A tryptophan on a strand, in a site otherwise rich in prolines and loops, is the landmark of this target: an (S)-ureidoglycine aminohydrolase cupin domain-containing protein from Alphaproteobacteria.

The target sequence: MYKVTDADLDQAPDLEFPFHPGSRFRAVNTGIDEPAAQINFEDFVKGQAITWTMPHDEVQYVVSGCAQITYHLPPLMQESATVVAGPGCVYLLPQGARIVWTVLSDEPFRHLCICWPNPAYPIPLAASVDGKKKQDQGTTL

The starting design, a 92-residue helical minibinder: SLEELLEKVTKIILEVYKNSDDPEEEVAKTLEEELGMSEKQAKLQASLQVRFIEKLEKRANGNLSDDDLREYINRYVEAIMAFLMLAEQLSN

The two are predicted to dock like this:
């Protein structure tokens, strides 16, 4: 059994989201072996808002921090909604929606991400899981 | 540049959707050739994009303009490029 915690994400490098100068985020893969979905732990830091058009469906469960989330649904971005999400919130980001995350809190907006179908993004494995997998691989085969 | 590559790939894929009855294979080939994706990942991402475009066409009742289609293809390619660039950052 593998466990991913705040410490794994706290140790991950700060990244700038491409095409979003001034944005900062972190992400680690949980190592949960699910062929149908990719499951990551991620946060966004207060600063430049991140805009993303969802190439897949995604559920986010908020662990800490607070953000305003605006979505615009195709075809012409005429349907929109805005919510404020904090710890304990869960929401679906459907494929095709254009999402804007604006972090409101001074602490990072941290969430569990479940993406499906599995997009196979090369998100680095959480360090605590990586160490455990190497240990297990050293036992056989 | 990144913006030039994004525009180039968007244009190629737009022409695929306009000229092909089965665009999925041609989109995957474009992702392999222009963005250097593996065959397996390119096929997965092409499938996701085709499903996305099919959803857009249904919502527009078949009346999605070329400009709207281009915009959505552009946003999808941008997302793929973003994750490829992040992977490169993390490998260094």
């Amino acid at each position: 059994m593998y466990k991913v915690t705040d410490a794994d994400l706290d140790q991950a490098p700060d990244l700038e989201f491409p095409f979003h100068p001034g944005s900062r985020f972190r992400a680690v893969n949980t190592g949960i072996d699910e062929p149908a979905a990719q499951i990551n732990f991620e946060d966004f830091v207060k600063g430049q808002a991140i805009t993303w058009t969802m190439p897949h469906d995604e559920v986010q469960y908020v662990v800490s921090g607070c953000a305003q989330i605006t979505y615009h649904l195709p075809p012409l971005m005429q349907e929109s909604a805005t919510v404020v999400a904090g710890p304990g919130c869960v929401y679906l980001l459907p494929q095709g929606a254009r999402i804007v995350w604006t972090v409101l809190s001074d602490e990072p907006f941290r969430h569990l991400c479940i993406c499906w179908p599995n997009p196979a993004y090369p998100i680095p494995l959480a360090a605590s899981v990586d160490g455990k997998k190497k240990q297990d691989q050293g036992t056989t085969l | 540049s990144l913006e030039e590559l994004l525009e180039k790939v968007t244009k190629i894929i737009l022409e695929v959707y306009k000229n092909s009855d089965d665009p999925e294979e041609e989109v995957a080939k474009t992702l392999e050739e222009e963005l250097g994706m593996s065959e397996k990942q390119a096929k997965l991402q092409a499938s996701l994009q085709v499903r996305f475009i099919e959803k857009l066409e249904k919502r527009a009742n078949g009346n999605l303009s070329d400009d709207d289609l281009r915009e959505y293809i552009n946003r999808y390619v941008e997302a793929i490029m973003a994750f490829l660039m992040l992977a490169e950052q993390l490998s260094n």

Every structure and outcome here is computed, and none has been checked by experiment.

The binder's helix 4 runs past that tryptophan, Trp52, and on toward the target's Leu15, Pro18 and Phe25. Helix 3 lies along the target's Pro74, Gln95 and Pro117, while helix 1 reaches its Phe19. Mutations are always in the binder, and each variant is compared with the baseline, the best design so far.

What happens with Leu2→Met/Arg75→Met?

Result: Predicted binding is essentially unchanged. In helix 1, methionine rests on the target's Phe19 as leucine did. In helix 4, Arg75 lies against the target's Thr53 and Arg98, putting like charges close together. Methionine keeps both contacts without the charge, yet the pair brings no benefit and is not kept.

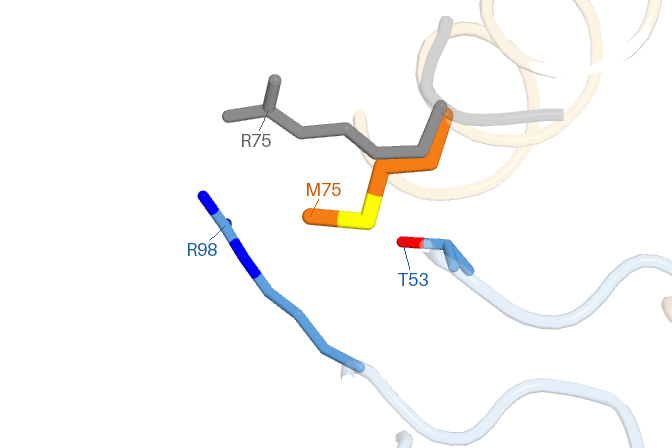
Arg75→Met beside Thr53 and Arg98, with the old side chain in gray, the new one in orange and target residues in blue. Throughout, dashed lines are the polar contacts of just the one model drawn; the description keeps to bonds found in a majority of the models.

How does Leu2→Met/Leu48→Phe fare?

Result: The modelled interaction stays about the same. Met2 again meets the target's Phe19. In helix 3, Phe48 keeps leucine's contact with the target's Pro117 and extends to Pro119. Its hydrogen bond to the target's Gln95 also survives, as that bond uses the binder's backbone.

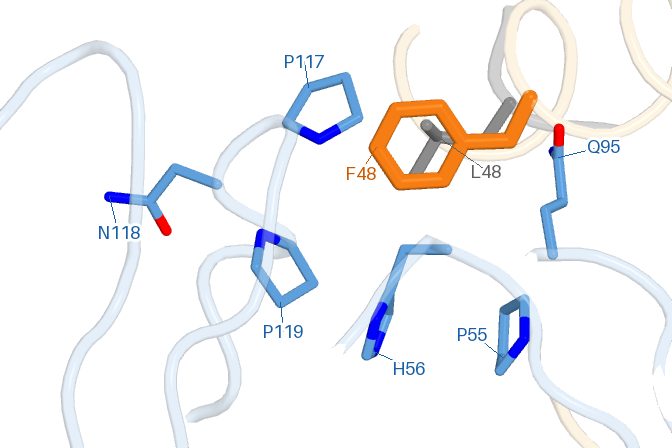
Leu48→Phe, with the target's Gln95, Pro117 and Pro119 among the residues shown.

What does Leu56→Tyr do?

Result: It makes no real difference to predicted binding. Leu56, in helix 3, sits on the target's Pro74, and tyrosine covers Pro75 as well. Aromatic rings often pair well with prolines, but an extra contact does not guarantee a better design.

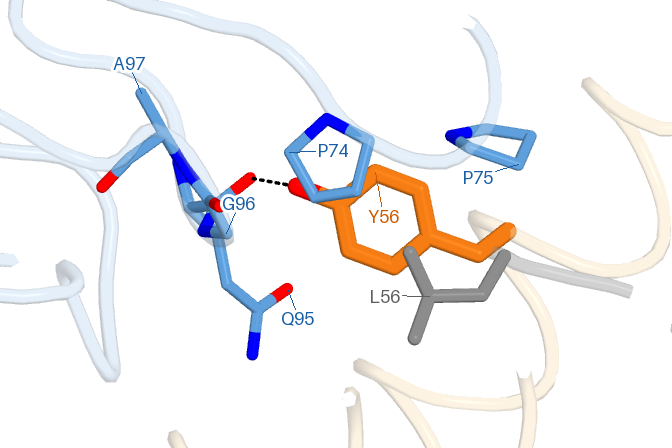
Leu56→Tyr next to the target's Pro74 and Pro75.

And Arg59→Asp/Arg75→Leu?

Result: Predicted binding holds level. Arg59, in helix 3, lies across the target's Leu73 and Pro75, whereas the short aspartate only grazes that proline. Leu75 on the binder keeps the target's Thr53 but loses Arg98, and with it the close pairing of positive charges. Either these changes matter little or they offset each other.

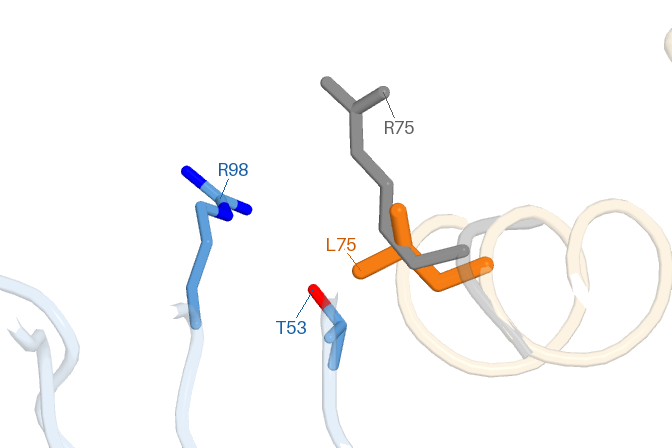
Arg75→Leu with the target's Thr53 and Arg98.

Where does Arg51→Lys/Arg59→Leu lead?

Result: Again, predicted binding is about the same. Neither arginine nor lysine at position 51, in helix 3, makes lasting contact with the target. Leu59 keeps the target's Pro75 and gives up Leu73, which suggests that arginine's long reach is dispensable.

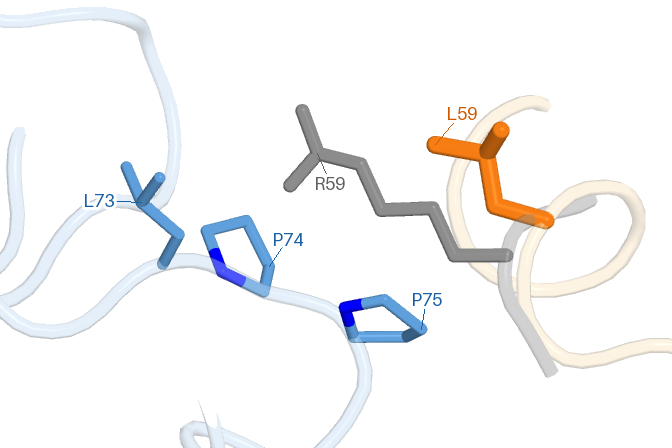
Arg59→Leu by the target's Leu73, Pro74 and Pro75.

What comes of Ala79→Gly/Phe83→Ile?

Result: The modelled interaction is neither stronger nor weaker. Both mutations shrink side chains in helix 4. Ala79 rests on the target's Trp52 and Pro55, while glycine just brushes Trp52 and Thr53. Phe83 touches the target's Trp52, Tyr121 and Ile123, and isoleucine retains only Tyr121. The contacts do not explain why so much trimming is tolerated.

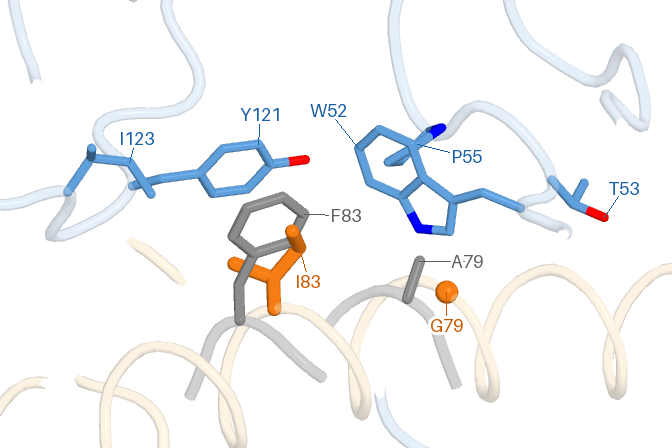
Phe83→Ile and Ala79→Gly near the target's Trp52, Pro55 and Tyr121.

What about Arg59→Lys alone?

Result: Predicted binding is effectively unchanged. Lysine preserves the positive charge and the contact with the target's Pro75, but lets go of Leu73. As a single mutation, it is cleaner evidence that the Leu73 contact contributes little.

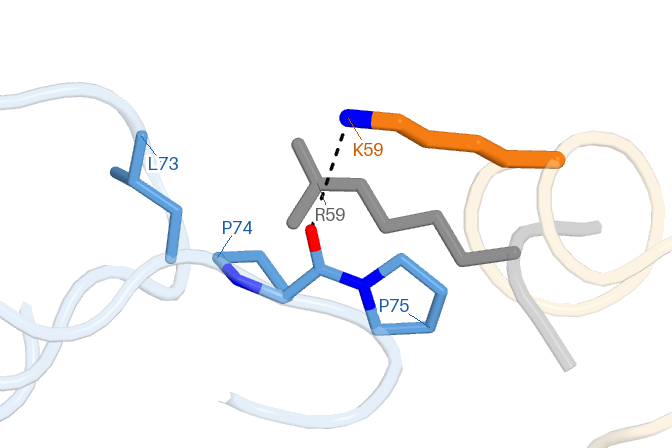
Arg59→Lys alongside the target's Leu73, Pro74 and Pro75.

How does the design respond to Arg75→Gln/Leu90→Asn?

Result: No clear shift appears in predicted binding. Gln75 stays against the target's Thr53 and Arg98 and adds a hydrogen bond to Thr53. In the binder's terminal loop, polar Asn90 keeps the target's Pro124 but loses Leu15. Like methionine and leucine, glutamine removes the charge at position 75 without a net gain, so the starting design remains the baseline.

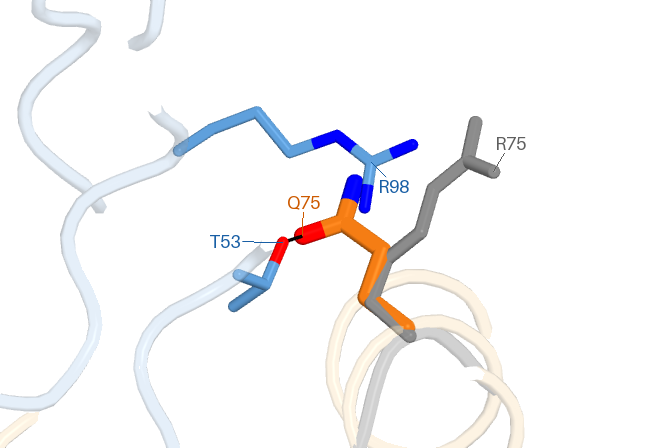
Arg75→Gln facing the target's Thr53 and Arg98.

What is the effect of Gln45→Phe?

Result: Predicted binding is improved. Gln45, in helix 3, forms a hydrogen bond to the backbone of the target's Pro119. Phenylalanine gives that up and settles against the target's Pro55. A ring covering a nonpolar proline is plausibly worth more here than a hydrogen bond that water could also supply.

Some contacts fade elsewhere, including the one between the binder's Phe83 and the target's Trp52, but with only one mutation the credit is clear. Phe45 joins the baseline, and later comparisons start from this slightly rearranged interface.

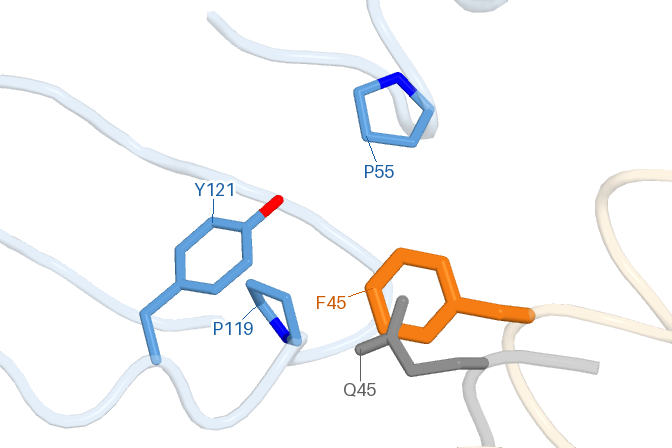
Gln45→Phe among the target's Pro55, Pro119 and Tyr121.

What follows from Phe52→Tyr/Arg59→Asn?

Result: The modelled interaction remains much as it was. In helix 3, tyrosine lies on the target's Pro74, Gln95 and Gly96, just as phenylalanine does. Arg59 has a hydrogen bond to the backbone of the target's Pro74 in this baseline, while asparagine makes no stable contact. Position 59 again looks permissive.

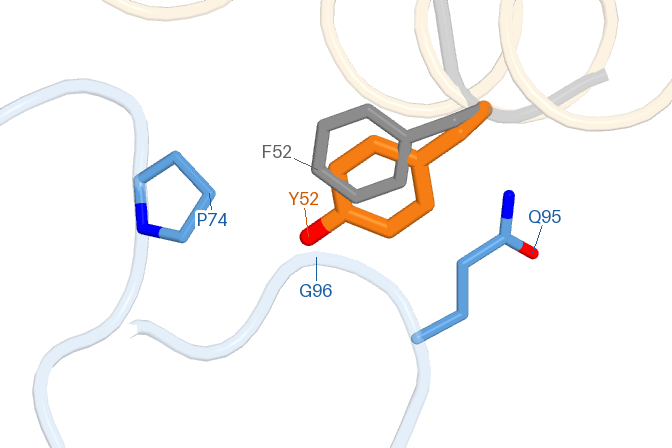
Phe52→Tyr against the target's Pro74, Gln95 and Gly96.

How does Ser38→Asp/Leu44→Lys turn out?

Result: Predicted binding is weaker. Position 38, in a binder loop, has no consistent target contact as either serine or aspartate. In helix 3, Leu44 rests on the target's Pro117, and lysine leaves it for Ala120. Trading a nonpolar contact for a charged side chain is the likelier cause, though an indirect effect of Asp38 cannot be excluded. Both are dropped.

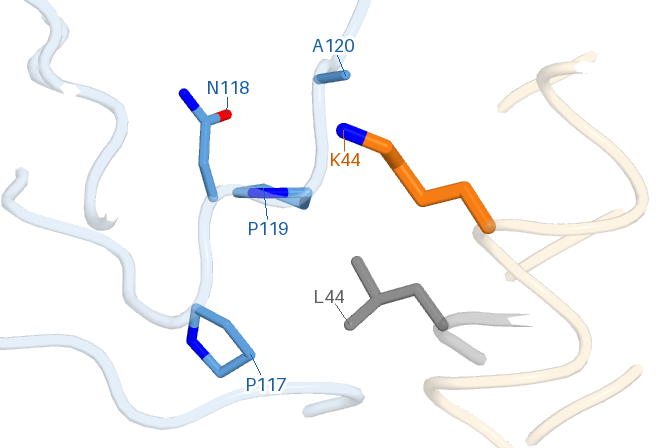
Leu44→Lys beside the target loop from Pro117 to Ala120.

What does Leu2→Trp/Gln89→Lys bring?

Result: Predicted binding barely moves. Trp2 sits on the target's Phe19, as the smaller leucine does. In helix 4, Gln89 forms a hydrogen bond to the backbone of the target's Glu16, which lysine only skims. Placing opposite charges near each other does not produce a salt bridge here.

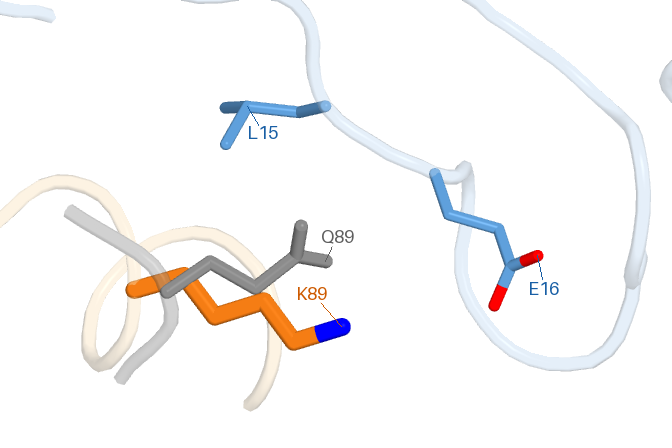
Gln89→Lys near the target's Leu15 and Glu16.

And what of Leu2→Phe/Phe83→Ile?

Result: This leaves the modelled interaction about level. Phe2 is another hydrophobic residue that meets the target's Phe19, although the binder's Glu78 and Met81 lose touch with that ring. At position 83, isoleucine keeps the target's Tyr121 and exchanges Pro122 for Trp52. The baseline still differs from the start only by Phe45.

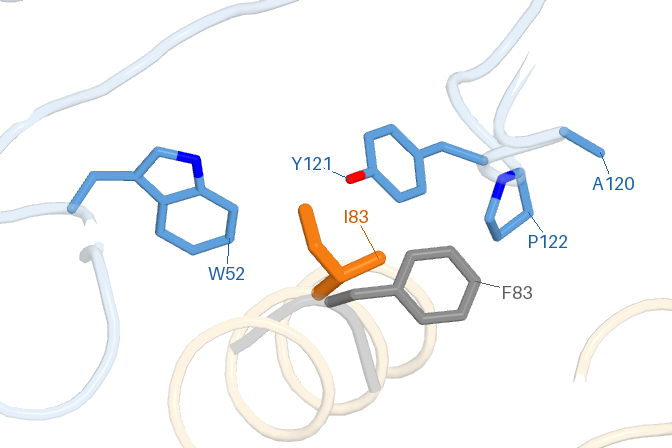
Phe83→Ile with the target's Trp52, Tyr121 and Pro122.

What happens with Phe52→Pro/Tyr76→Thr?

Result: Predicted binding is sharply reduced. Of the binder's contacts at position 52, proline keeps the target's Gln95 but loses Pro74 and Gly96. In helix 4, Tyr76 lies on the target's Pro55 and forms hydrogen bonds to its backbone and to Gln95. Threonine does none of this and merely grazes the target's Thr53.

The damage spreads, with the binder's Phe45 also leaving Pro55. Two central rings are gone, and proline, which lacks a backbone NH, may distort helix 3. The blame cannot be divided between the mutations, and neither is kept.

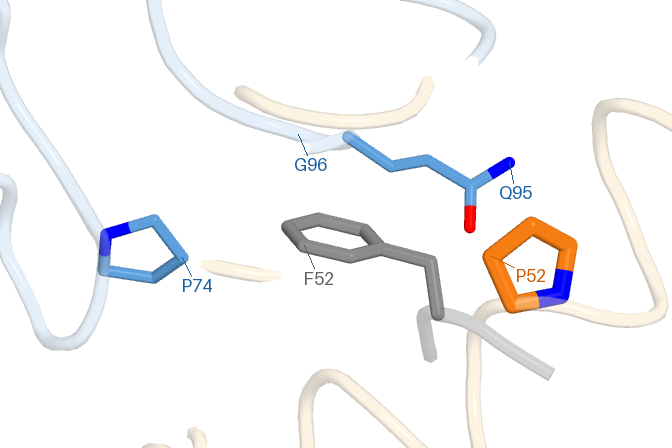
Phe52→Pro by the target's Pro74, Gln95 and Gly96.

How does Arg75→Trp/Leu90→Ile compare?

Result: The modelled interaction gets stronger. Trp75 keeps the target's Thr53 and Arg98, removes the like-charge pairing and also reaches Pro74. Ile90 touches the target's Leu15 and Pro124, as leucine did. Elsewhere, the binder's Phe45 adds the target's Pro119 and Tyr121.

The earlier neutral replacements at position 75 gave no gain, so losing the charge is probably not enough. The broad indole may help by covering proline while lying against arginine, though Ile90 and the newer baseline could also matter. Both mutations are carried forward.

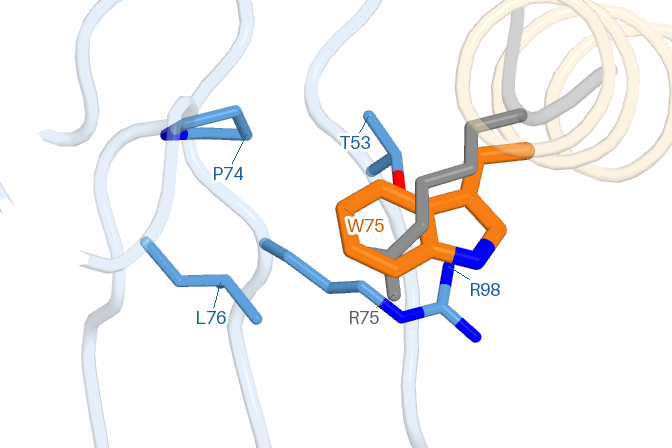
Arg75→Trp among the target's Thr53, Pro74 and Arg98.

What does Ala79→Gly/Phe83→Leu do?

Result: Predicted binding is stronger. Gly79 gives up alanine's side-chain contacts with the target's Trp52 and Pro55, but its backbone keeps a hydrogen bond to Trp52. Phe83 touches only the target's Tyr121 in this baseline, whereas leucine meets Phe25, Trp52 and Tyr121. The binder also gains a hydrogen bond from Tyr76 to the target's Gln95, while its Glu78 loses a salt bridge to Arg98.

The smaller pair may let helix 4 nestle better among the target's rings. Gly79 with Ile83 made no difference on the starting design, so leucine's shape, the intervening mutations or both could account for the contrast. Gly79 and Leu83 are both kept.

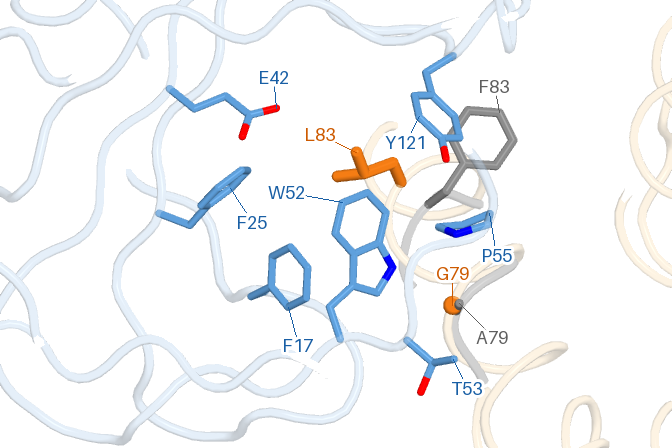
Phe83→Leu and Ala79→Gly amid the target's Phe25, Trp52, Pro55 and Tyr121.

That variant is the best overall, combining Gln45→Phe/Arg75→Trp/Ala79→Gly/Phe83→Leu/Leu90→Ile. Its predicted binding is far stronger than the starting design's, and its interface is modelled with confidence.

The final sequence: SLEELLEKVTKIILEVYKNSDDPEEEVAKTLEEELGMSEKQAKLFASLQVRFIEKLEKRANGNLSDDDLREYINWYVEGIMALLMLAEQISN

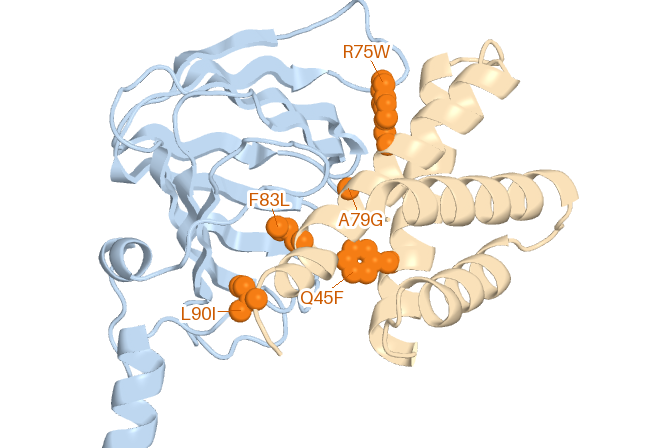
The final complex, with the target in pale blue, the binder in pale orange and the side chains that differ from the start as orange spheres.

For this target, the predictions favor nonpolar side chains fitted to its prolines and aromatic rings. The clearest case is phenylalanine at binder position 45, against the target's Pro55, Pro119 and Tyr121. They also favor two pairs, each supported only as a pair. One is Trp75, by the target's Pro74 and Arg98, with Ile90 on its Leu15 and Pro124. The other is Gly79 beside the target's Trp52, with Leu83 among its Phe25, Trp52 and Tyr121.

The models support keeping an aromatic ring at binder position 52, tyrosine at 76 for both packing and hydrogen bonds, and leucine at 44. Position 2 accepts several hydrophobic residues, and 59 tolerates charged, polar and nonpolar ones. The combinations the predictions argue against are lysine at 44 with aspartate at 38 and, above all, proline at 52 with a small residue in place of Tyr76.